# Side-chain replacements in a minibinder against ribosomal protein uL18

Target, large ribosomal subunit protein uL18: MNKLSSNSGRIQRKRRVRAKISGTASRPRLAVFKSLKSIYAQVIDDTIGKTLASAKLSDLKKASNTVDGAKQVGKLIAEKCIALKIVSVTYDRAGYRYHGKVKALAEGAREGGLQF

Starting binder, 85 residues: MRSLKELKELRRDIQENGTLEEMKALLKMLYYRIKERAEEKNPEKARIYRERAKKAYEEGEKTDDPEIIKKALRRLMKILEEIDQ

Predicted complex (target, then binder):
């Protein structure tokens, strides 16, 4: 009986989620990307392969790579979406667990008006 | 984040050209923006601004009547303007 390492498990979860989550023009995909130094959000129409909106910490004046900063990125991506008349999205947590910064980004996006 | 001027423009666009779903999304965005901005700019009066915003937000959220929602949007925008004064 073999257990996958933590990194291998995340990669497999990411592949499965990506295979089932696809964005459209009417319900684009809100994808999160997390690194050691930052967090990014993109809203993607997978039917044409186009990023419709994006947000990152450096787009914000006083945001740091914390839970609060991630929440602000979520609010920013939601603001950009609403300006484009995008309200409904599907959240792609990219295989990350739903807690910490990933959860905060989703909460910020919901507070900013997005539905998912 | 959009400036106050840009938010006024967005509000007009969504009131004139938006769906009910888009207006409700904006209603939620403005409500949470007021809560954050009030704490940031005027913590002493933040409770008062939050209470006023909550009342307007709830009034717009509980109905599908577009005229009530638009009135709620205008009230939220006015509160946000007051915070910046």
């Amino acid at each position: 009986m073999n257990k996958l390492s933590s990194n291998s498990g995340r990669i497999q979860r990411k592949r499965r989620v990506r295979a089932k989550i696809s964005g459209t023009a009417s319900r684009p995909r809100l994808a999160v990307f997390k690194s050691l130094k930052s967090i990014y959000a993109q809203v993607i129409d997978d039917t044409i392969g186009k990023t419709l909106a994006s947000a990152k910490l450096s787009d914000l004046k006083k945001a740091s790579n914390t839970v609060d900063g991630a929440k602000q990125v979520g609010k920013l991506i939601a603001e950009k979406c609403i300006a484009l008349k995008i309200v409904s999205v599907t959240y792609d947590r990219a295989g990350y667990r739903y807690h910490g910064k990933v959860k905060a980004l989703a909460e910020g996006a919901r507070e900013g008006g997005l539905q998912f | 984040m959009r400036s106050l001027k840009e938010l006024k423009e967005l509000r007009r666009d969504i009131q004139e050209n938006g769906t009910l779903e888009e207006m409700k999304a904006l209603l939620k965005m403005l409500y949470y923006r007021i809560k954050e901005r009030a704490e940031e700019k005027n913590p002493e009066k933040a409770r008062i601004y939050r209470e006023r915003a909550k009342k307007a937000y709830e009034e717009g959220e509980k109905t599908d009547d577009p005229e009530i929602i638009k009135k709620a949007l205008r009230r939220l925008m006015k509160i946000l303007e007051e915070i910046d004064q």

The site on uL18 has a charged side, where Lys75 and Glu79 project from one helix near Gln72 and Leu76. Beside it, target Ile82, Ala83 and Val87 form a nonpolar patch, bordered by Lys85 and by the end of another helix at Arg110 to Gly113.

The binder lays its second helix across this surface, with Ala25 and Met29 in the middle and Arg33 and Glu36 on the charged side. Its N-terminal loop and first helix add contacts alongside. All effects on binding described here, like the structures, are computed rather than measured. Each variant is compared with the reference, the best design up to that point.

## Leu7Met/Glu36Leu

This pair makes a far poorer predicted binder, with no reliable placement on the target. In the reference, binder Glu36 forms a salt bridge with target Lys75 and a hydrogen bond with Gln72, while binder Leu7 only grazes target Glu79. Leucine can supply neither polar bond, a plausible cause, although Met7 may contribute.

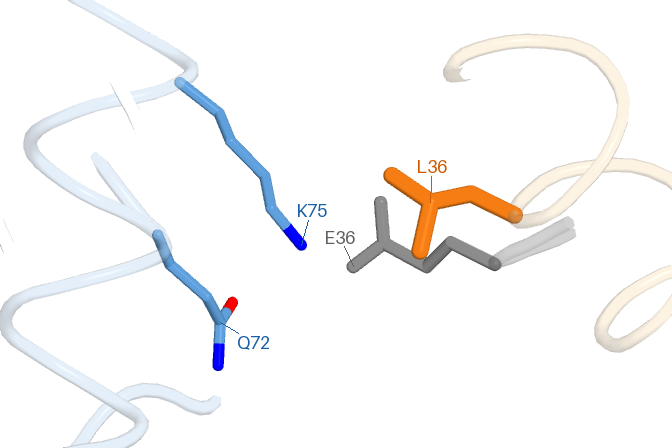
Glu36Leu beside target Gln72 and Lys75, with the old side chain gray, the new one orange and target residues blue. Only one of the repeated predictions is pictured each time, with dashes for its possible hydrogen bonds; the description keeps to bonds found in a majority of the models.

## Met1Tyr/Ala25Trp

These replacements are predicted to destabilize the complex severely, leaving its geometry uncertain. Binder Met1 normally rests against target Lys75 and Leu76, and Ala25 against target Ile82, Val87 and Gly113. An indole probably cannot fit where a methyl group sat, but its effect is not separated from the tyrosine's.

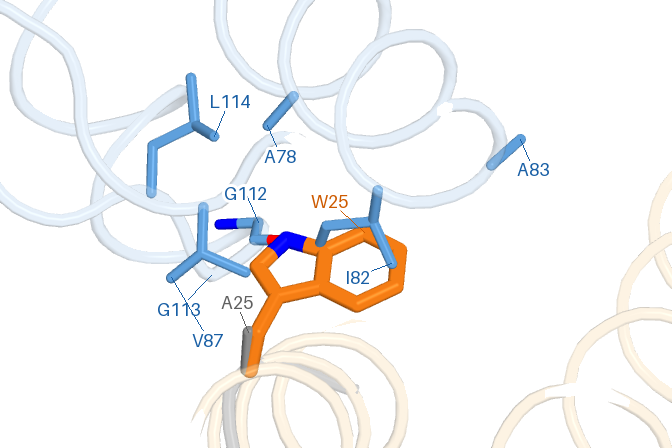
Ala25Trp laid onto the reference pose, among target residues including Ile82, Val87 and Gly113.

## Arg2Met

Predicted binding is about unchanged with Arg2Met, and the reference stays. Binder Arg2 lies against target Glu79 and hydrogen-bonds to it through the backbone, whereas Met2 meets target Tyr40 in a different pose. The tie therefore does not show that the side chains are interchangeable.

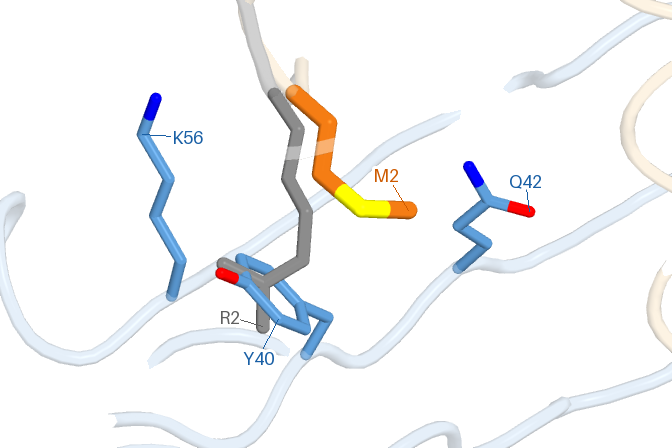
Arg2Met near target Tyr40, Gln42 and Lys56, with the old binder laid onto the new pose.

## Glu21Ile/Glu36Ile

Two isoleucines in the second helix are predicted to diminish binding. Ile21 settles against target Val87, which Glu21 only brushed, and binder Met1 gains contact with target Glu79. Ile36, however, gives up the bonds to target Gln72 and Lys75. That polar loss seems to outweigh the added packing.

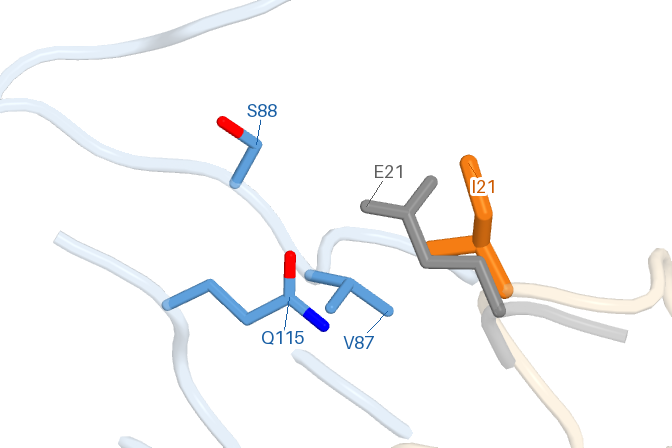
Glu21Ile beside target Val87, Ser88 and Gln115.

## Asp13Val

Asp13Val alone gives a much poorer predicted binder. It removes the first helix's salt bridge to target Lys85, and no dependable bound arrangement emerges. The lost charge pair is a likely reason, and valine's low helix propensity may add to it.

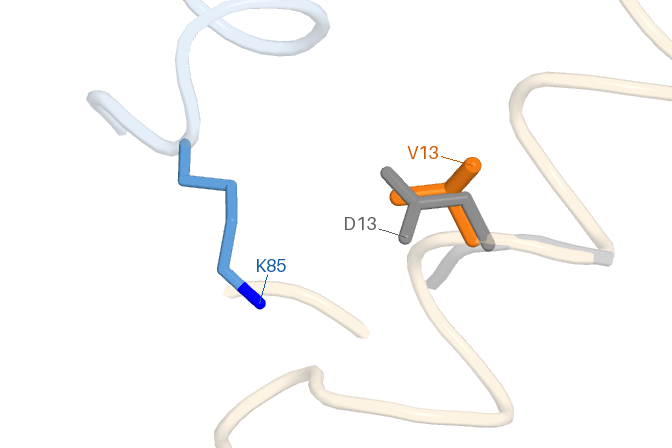
Asp13Val beside target Lys85.

## Glu21Gln/Glu36Asp

This variant is a better predicted binder and becomes the reference. Neutral Gln21 hydrogen-bonds to target Gln115, which the glutamate scarcely reached; an amide can donate hydrogen bonds as well as accept them. The shorter Asp36 loses target Gln72 but keeps the salt bridge to Lys75, suggesting that the charge pair matters more. Neither replacement can be credited alone, and both are carried forward.

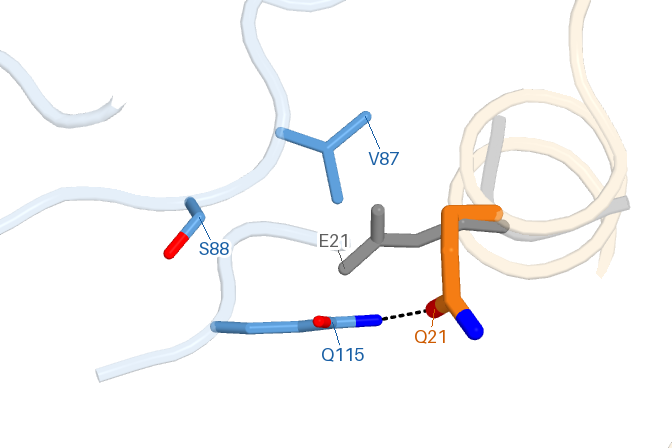
Glu21Gln beside target Val87, Ser88 and Gln115.

## Ala25Ile

Isoleucine at position 25 is predicted to diminish binding sharply, and the binder cannot be placed with confidence. Ala25 sits close against target Ile82, Val87 and Gly113, so a branched side chain probably holds the helix off the surface. The same crowding would fit the earlier tryptophan variant.

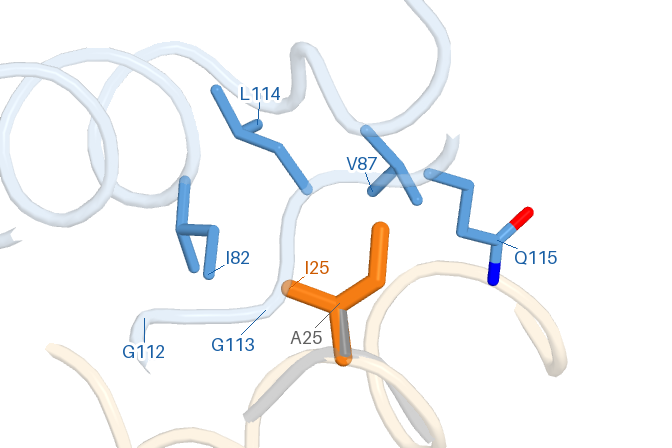
Ala25Ile laid onto the reference pose, with target Ile82, Val87 and Gly112 to Gln115.

## Glu22Tyr/Met29Phe

Together these aromatics are predicted to destabilize the complex greatly, with no clear pose remaining. In the reference, binder Glu22 lies along target Lys85 and Val87, and Met29 fits among target Glu79, Ile82 and Gly112. Rigid rings may be too bulky at either position or both.

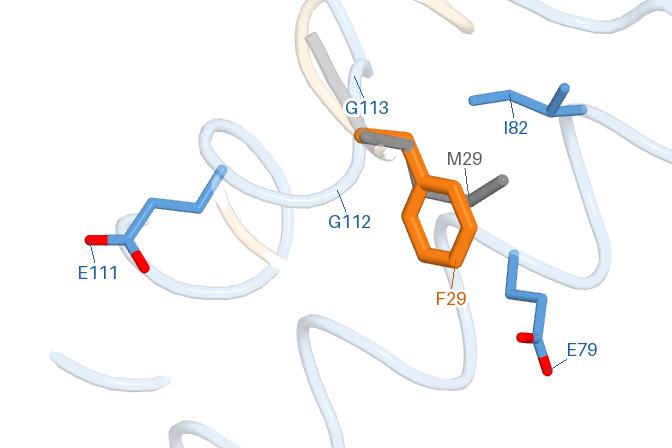
Met29Phe laid onto the reference pose, with target Glu79, Ile82 and Glu111 to Gly113.

## Arg33Met

Arg33Met is a far poorer predicted binder. The salt bridge to target Glu79 gives way to a glancing contact. Binder Met1 also loses its packing against target Lys75, and binder Arg2 its packing against Glu79, so the bridge may help seat the N-terminal loop.

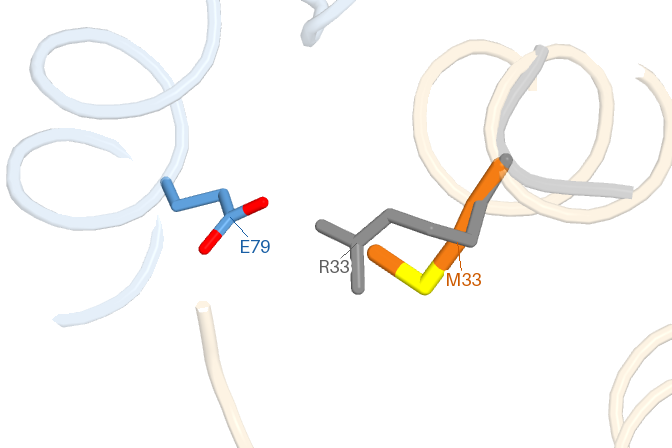
Arg33Met beside target Glu79.

## Asn17Asp/Ala25Gly

Predicted binding is greatly diminished by this pair, and the docking is unresolved. Binder Asn17, in the first helix, only skims target Lys85. Glycine at 25 removes the methyl group facing the target's nonpolar patch and tends to loosen helices, making it the likelier cause, though it is not isolated.

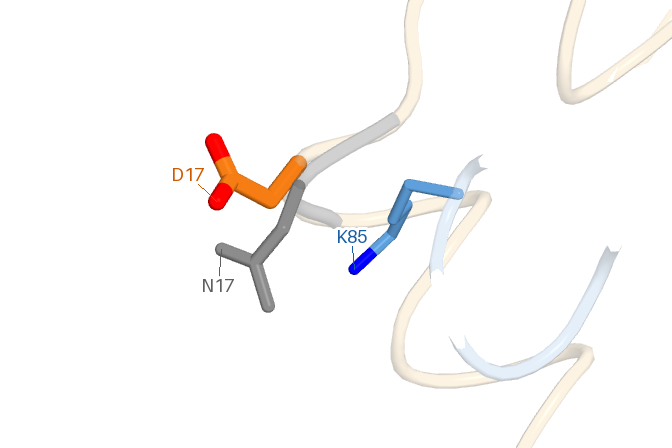
Asn17Asp laid onto the reference pose, beside target Lys85.

## Arg2Phe/Glu39Lys

The result is a much poorer predicted binder without a trustworthy pose. In the current reference, binder Arg2 adds a salt bridge to its other contacts with target Glu79, and phenylalanine cannot make one. Binder Glu39 has no persistent target contact, but reversing its charge could act indirectly.

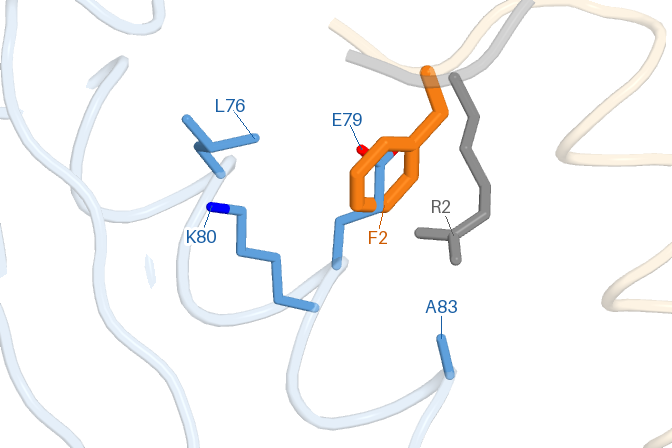
Arg2Phe laid onto the reference pose, with target Leu76, Glu79, Lys80 and Ala83.

## Arg2His/Ala25Asn

This combination is predicted to destabilize the complex strongly, and its arrangement is uncertain. Histidine is shorter than arginine and mostly neutral, a weak partner for target Glu79. Asparagine brings a larger, polar group to the tight space by target Ile82 and Val87. Either could explain the loss.

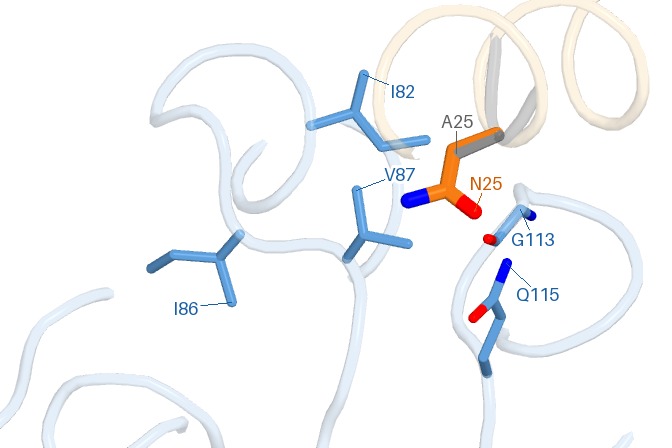
Ala25Asn laid onto the reference pose, among target residues including Ile82, Val87 and Gly113.

## Arg33Leu

Leucine at 33 is predicted to diminish binding steeply. It keeps no lasting contact with the target, where arginine paired with target Glu79. Taken with Arg33Met, this suggests that nonpolar bulk cannot stand in for a long, positively charged side chain.

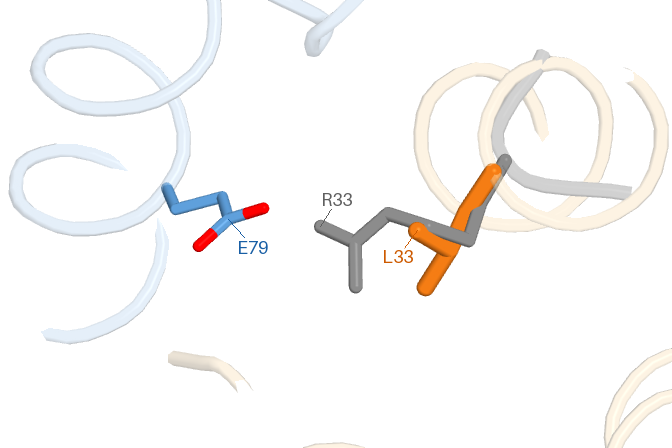
Arg33Leu beside target Glu79.

## Glu22Val

Glu22Val is predicted to boost binding greatly, and it joins Gln21 and Asp36 in the new reference. Valine touches the same target residues as glutamate, Lys85 and Val87, so the contacts alone do not explain the gain. A compact nonpolar group may suit Val87 and the hydrocarbon stem of Lys85 while avoiding the cost of partly burying a carboxylate.

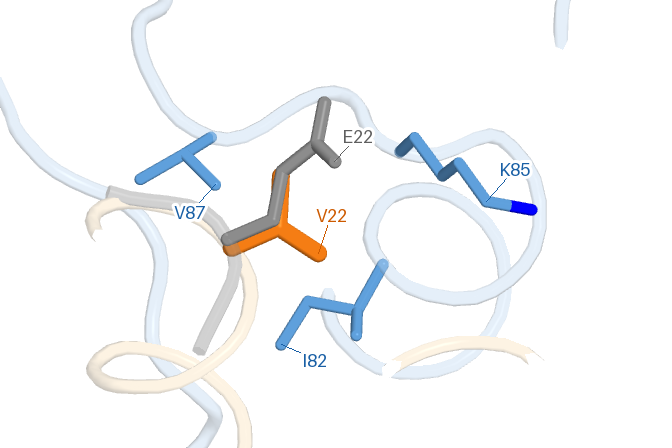
Glu22Val beside target Ile82, Lys85 and Val87.

## Val22Leu/Tyr32Ile

These replacements yield a far poorer predicted binder. Leu22 keeps valine's neighbors and also reaches target Ile82, while Ile32 retains tyrosine's contact with target Glu111 and adds Lys75. Yet binder Arg2 loses its salt bridge to target Glu79, and binder Met29 leaves target Gly112. The new packing may disturb the central fit, with either replacement responsible.

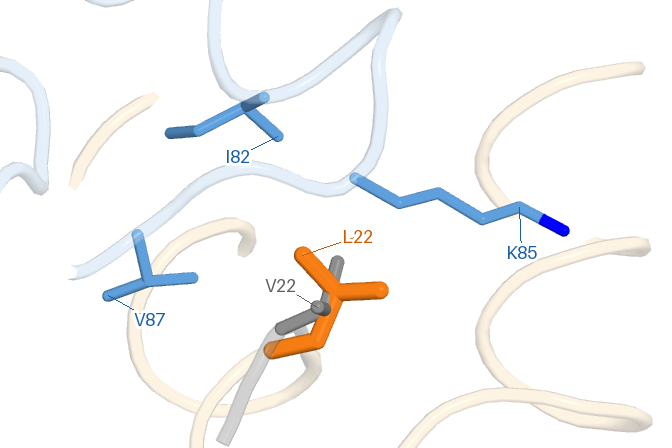
Val22Leu beside target Ile82, Lys85 and Val87.

## Arg2Val/Met29Val

Valine at both positions is predicted to destabilize the complex by a wide margin. Val2 preserves the packing and backbone hydrogen bond with target Glu79, but not the salt bridge. Val29 still meets target Glu79 and Gly112 but falls short of Ile82. Both lost charge and lost reach may count.

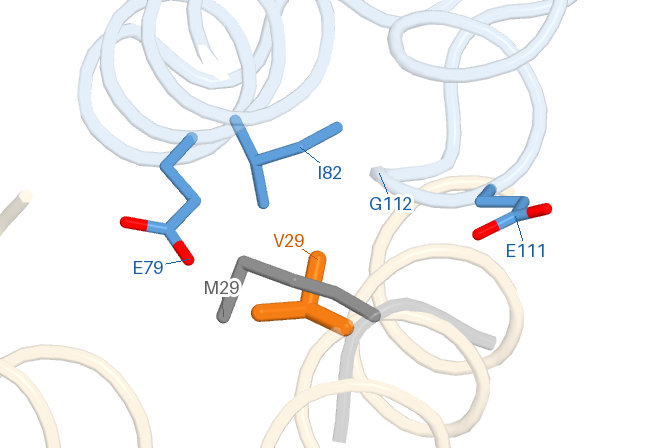
Met29Val with target Glu79, Ile82, Glu111 and Gly112.

## Met29Thr

On its own, Met29Thr makes a much poorer predicted binder. Threonine hydrogen-bonds to the backbone of target Gly112 but gives up methionine's packing against Glu79, Ile82 and Gly112. A need for a long, flexible nonpolar chain would fit this result and the phenylalanine and valine variants.

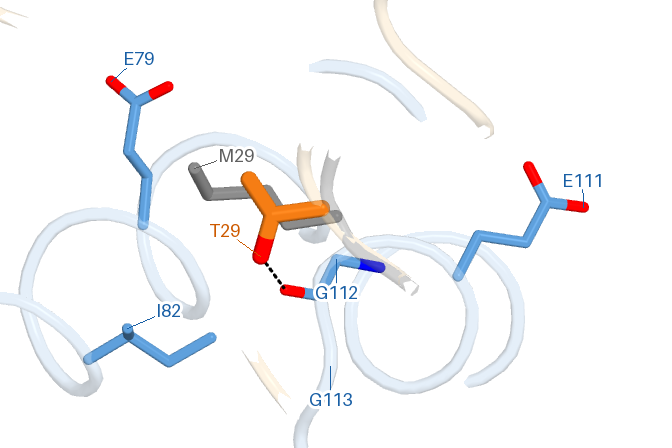
Met29Thr with target Glu79, Ile82 and Glu111 to Gly113.

## Arg2Met with Gln21, Val22 and Asp36

In this background, Arg2Met is predicted to diminish binding heavily. Met2 again trades target Glu79 for Tyr40, and the pose shifts. Binder Met1 leaves target Leu76, binder Val22 leaves target Val87, and binder Lys28 loses its hydrogen bond to the backbone of target Arg110. The same replacement was about neutral in the starting design, perhaps because Arg2 had no salt bridge to lose there.

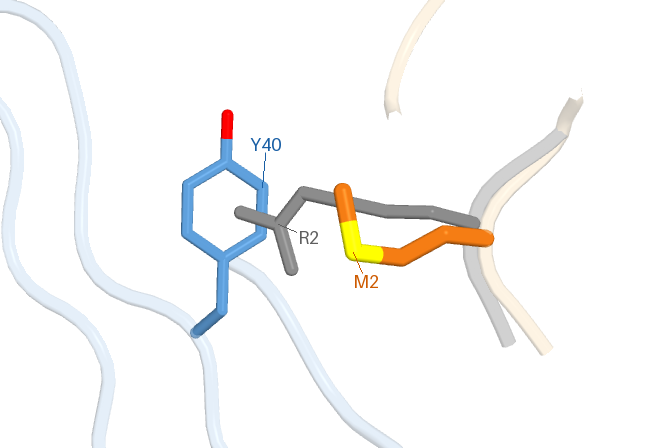
Arg2Met near target Tyr40, with the old binder laid onto the new pose.

## Asn42Ser

Asn42Ser leaves predicted binding essentially the same and is not kept. Neither side chain at this binder loop position makes sustained contact with the target, consistent with the lack of effect.

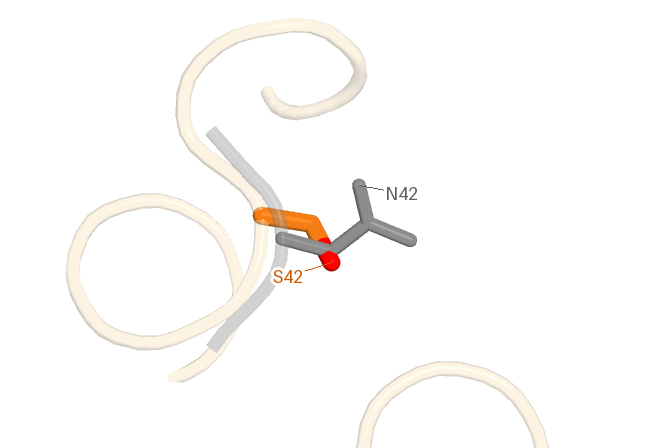
Asn42Ser, with no target residue near enough to be drawn.

## The resulting design

The best design is Glu21Gln/Glu22Val/Glu36Asp, a far better predicted binder than the start, with a confidently modelled interface. Its Gln21 lies against target Val87 and hydrogen-bonds to target Ser88 and Gln115.

Final sequence: MRSLKELKELRRDIQENGTLQVMKALLKMLYYRIKDRAEEKNPEKARIYRERAKKAYEEGEKTDDPEIIKKALRRLMKILEEIDQ

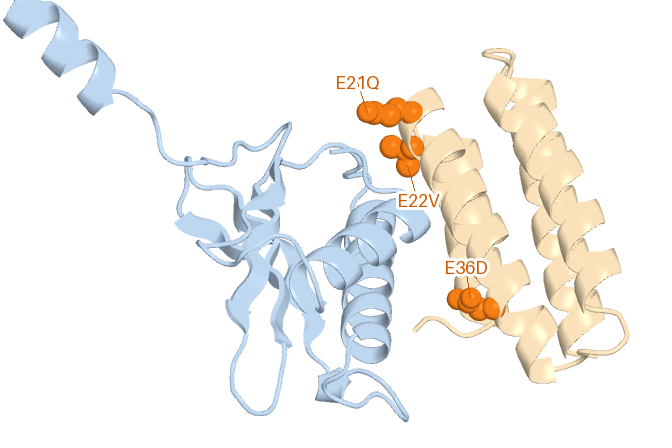
The whole final complex, with the target pale blue, the binder pale orange and side chains that differ from the start as orange spheres.

## What uL18 wants from a binder

The predictions favor a closely fitted nonpolar center over target Ile82, Val87, Gly112 and Gly113. On the binder, that means a small alanine at 25, a long, flexible methionine at 29 and a compact valine at 22, the only replacement with a predicted gain in isolation.

Around that center they favor complementary charges: binder Arg2 and Arg33 for target Glu79, binder Asp13 for target Lys85, and an acid at binder position 36 for target Lys75. A hydrogen-bonding glutamine suits position 21, although the evidence for 21 and 36 comes only from paired replacements.

They argue against enlarging Ala25, shortening Met29 or trading salt bridges for nonpolar side chains. Glycine at 25 and bulkier groups at 22 or 29 are also suspect, though seen only in combination. An added contact is not expected to help if it costs the central packing or a charge pair.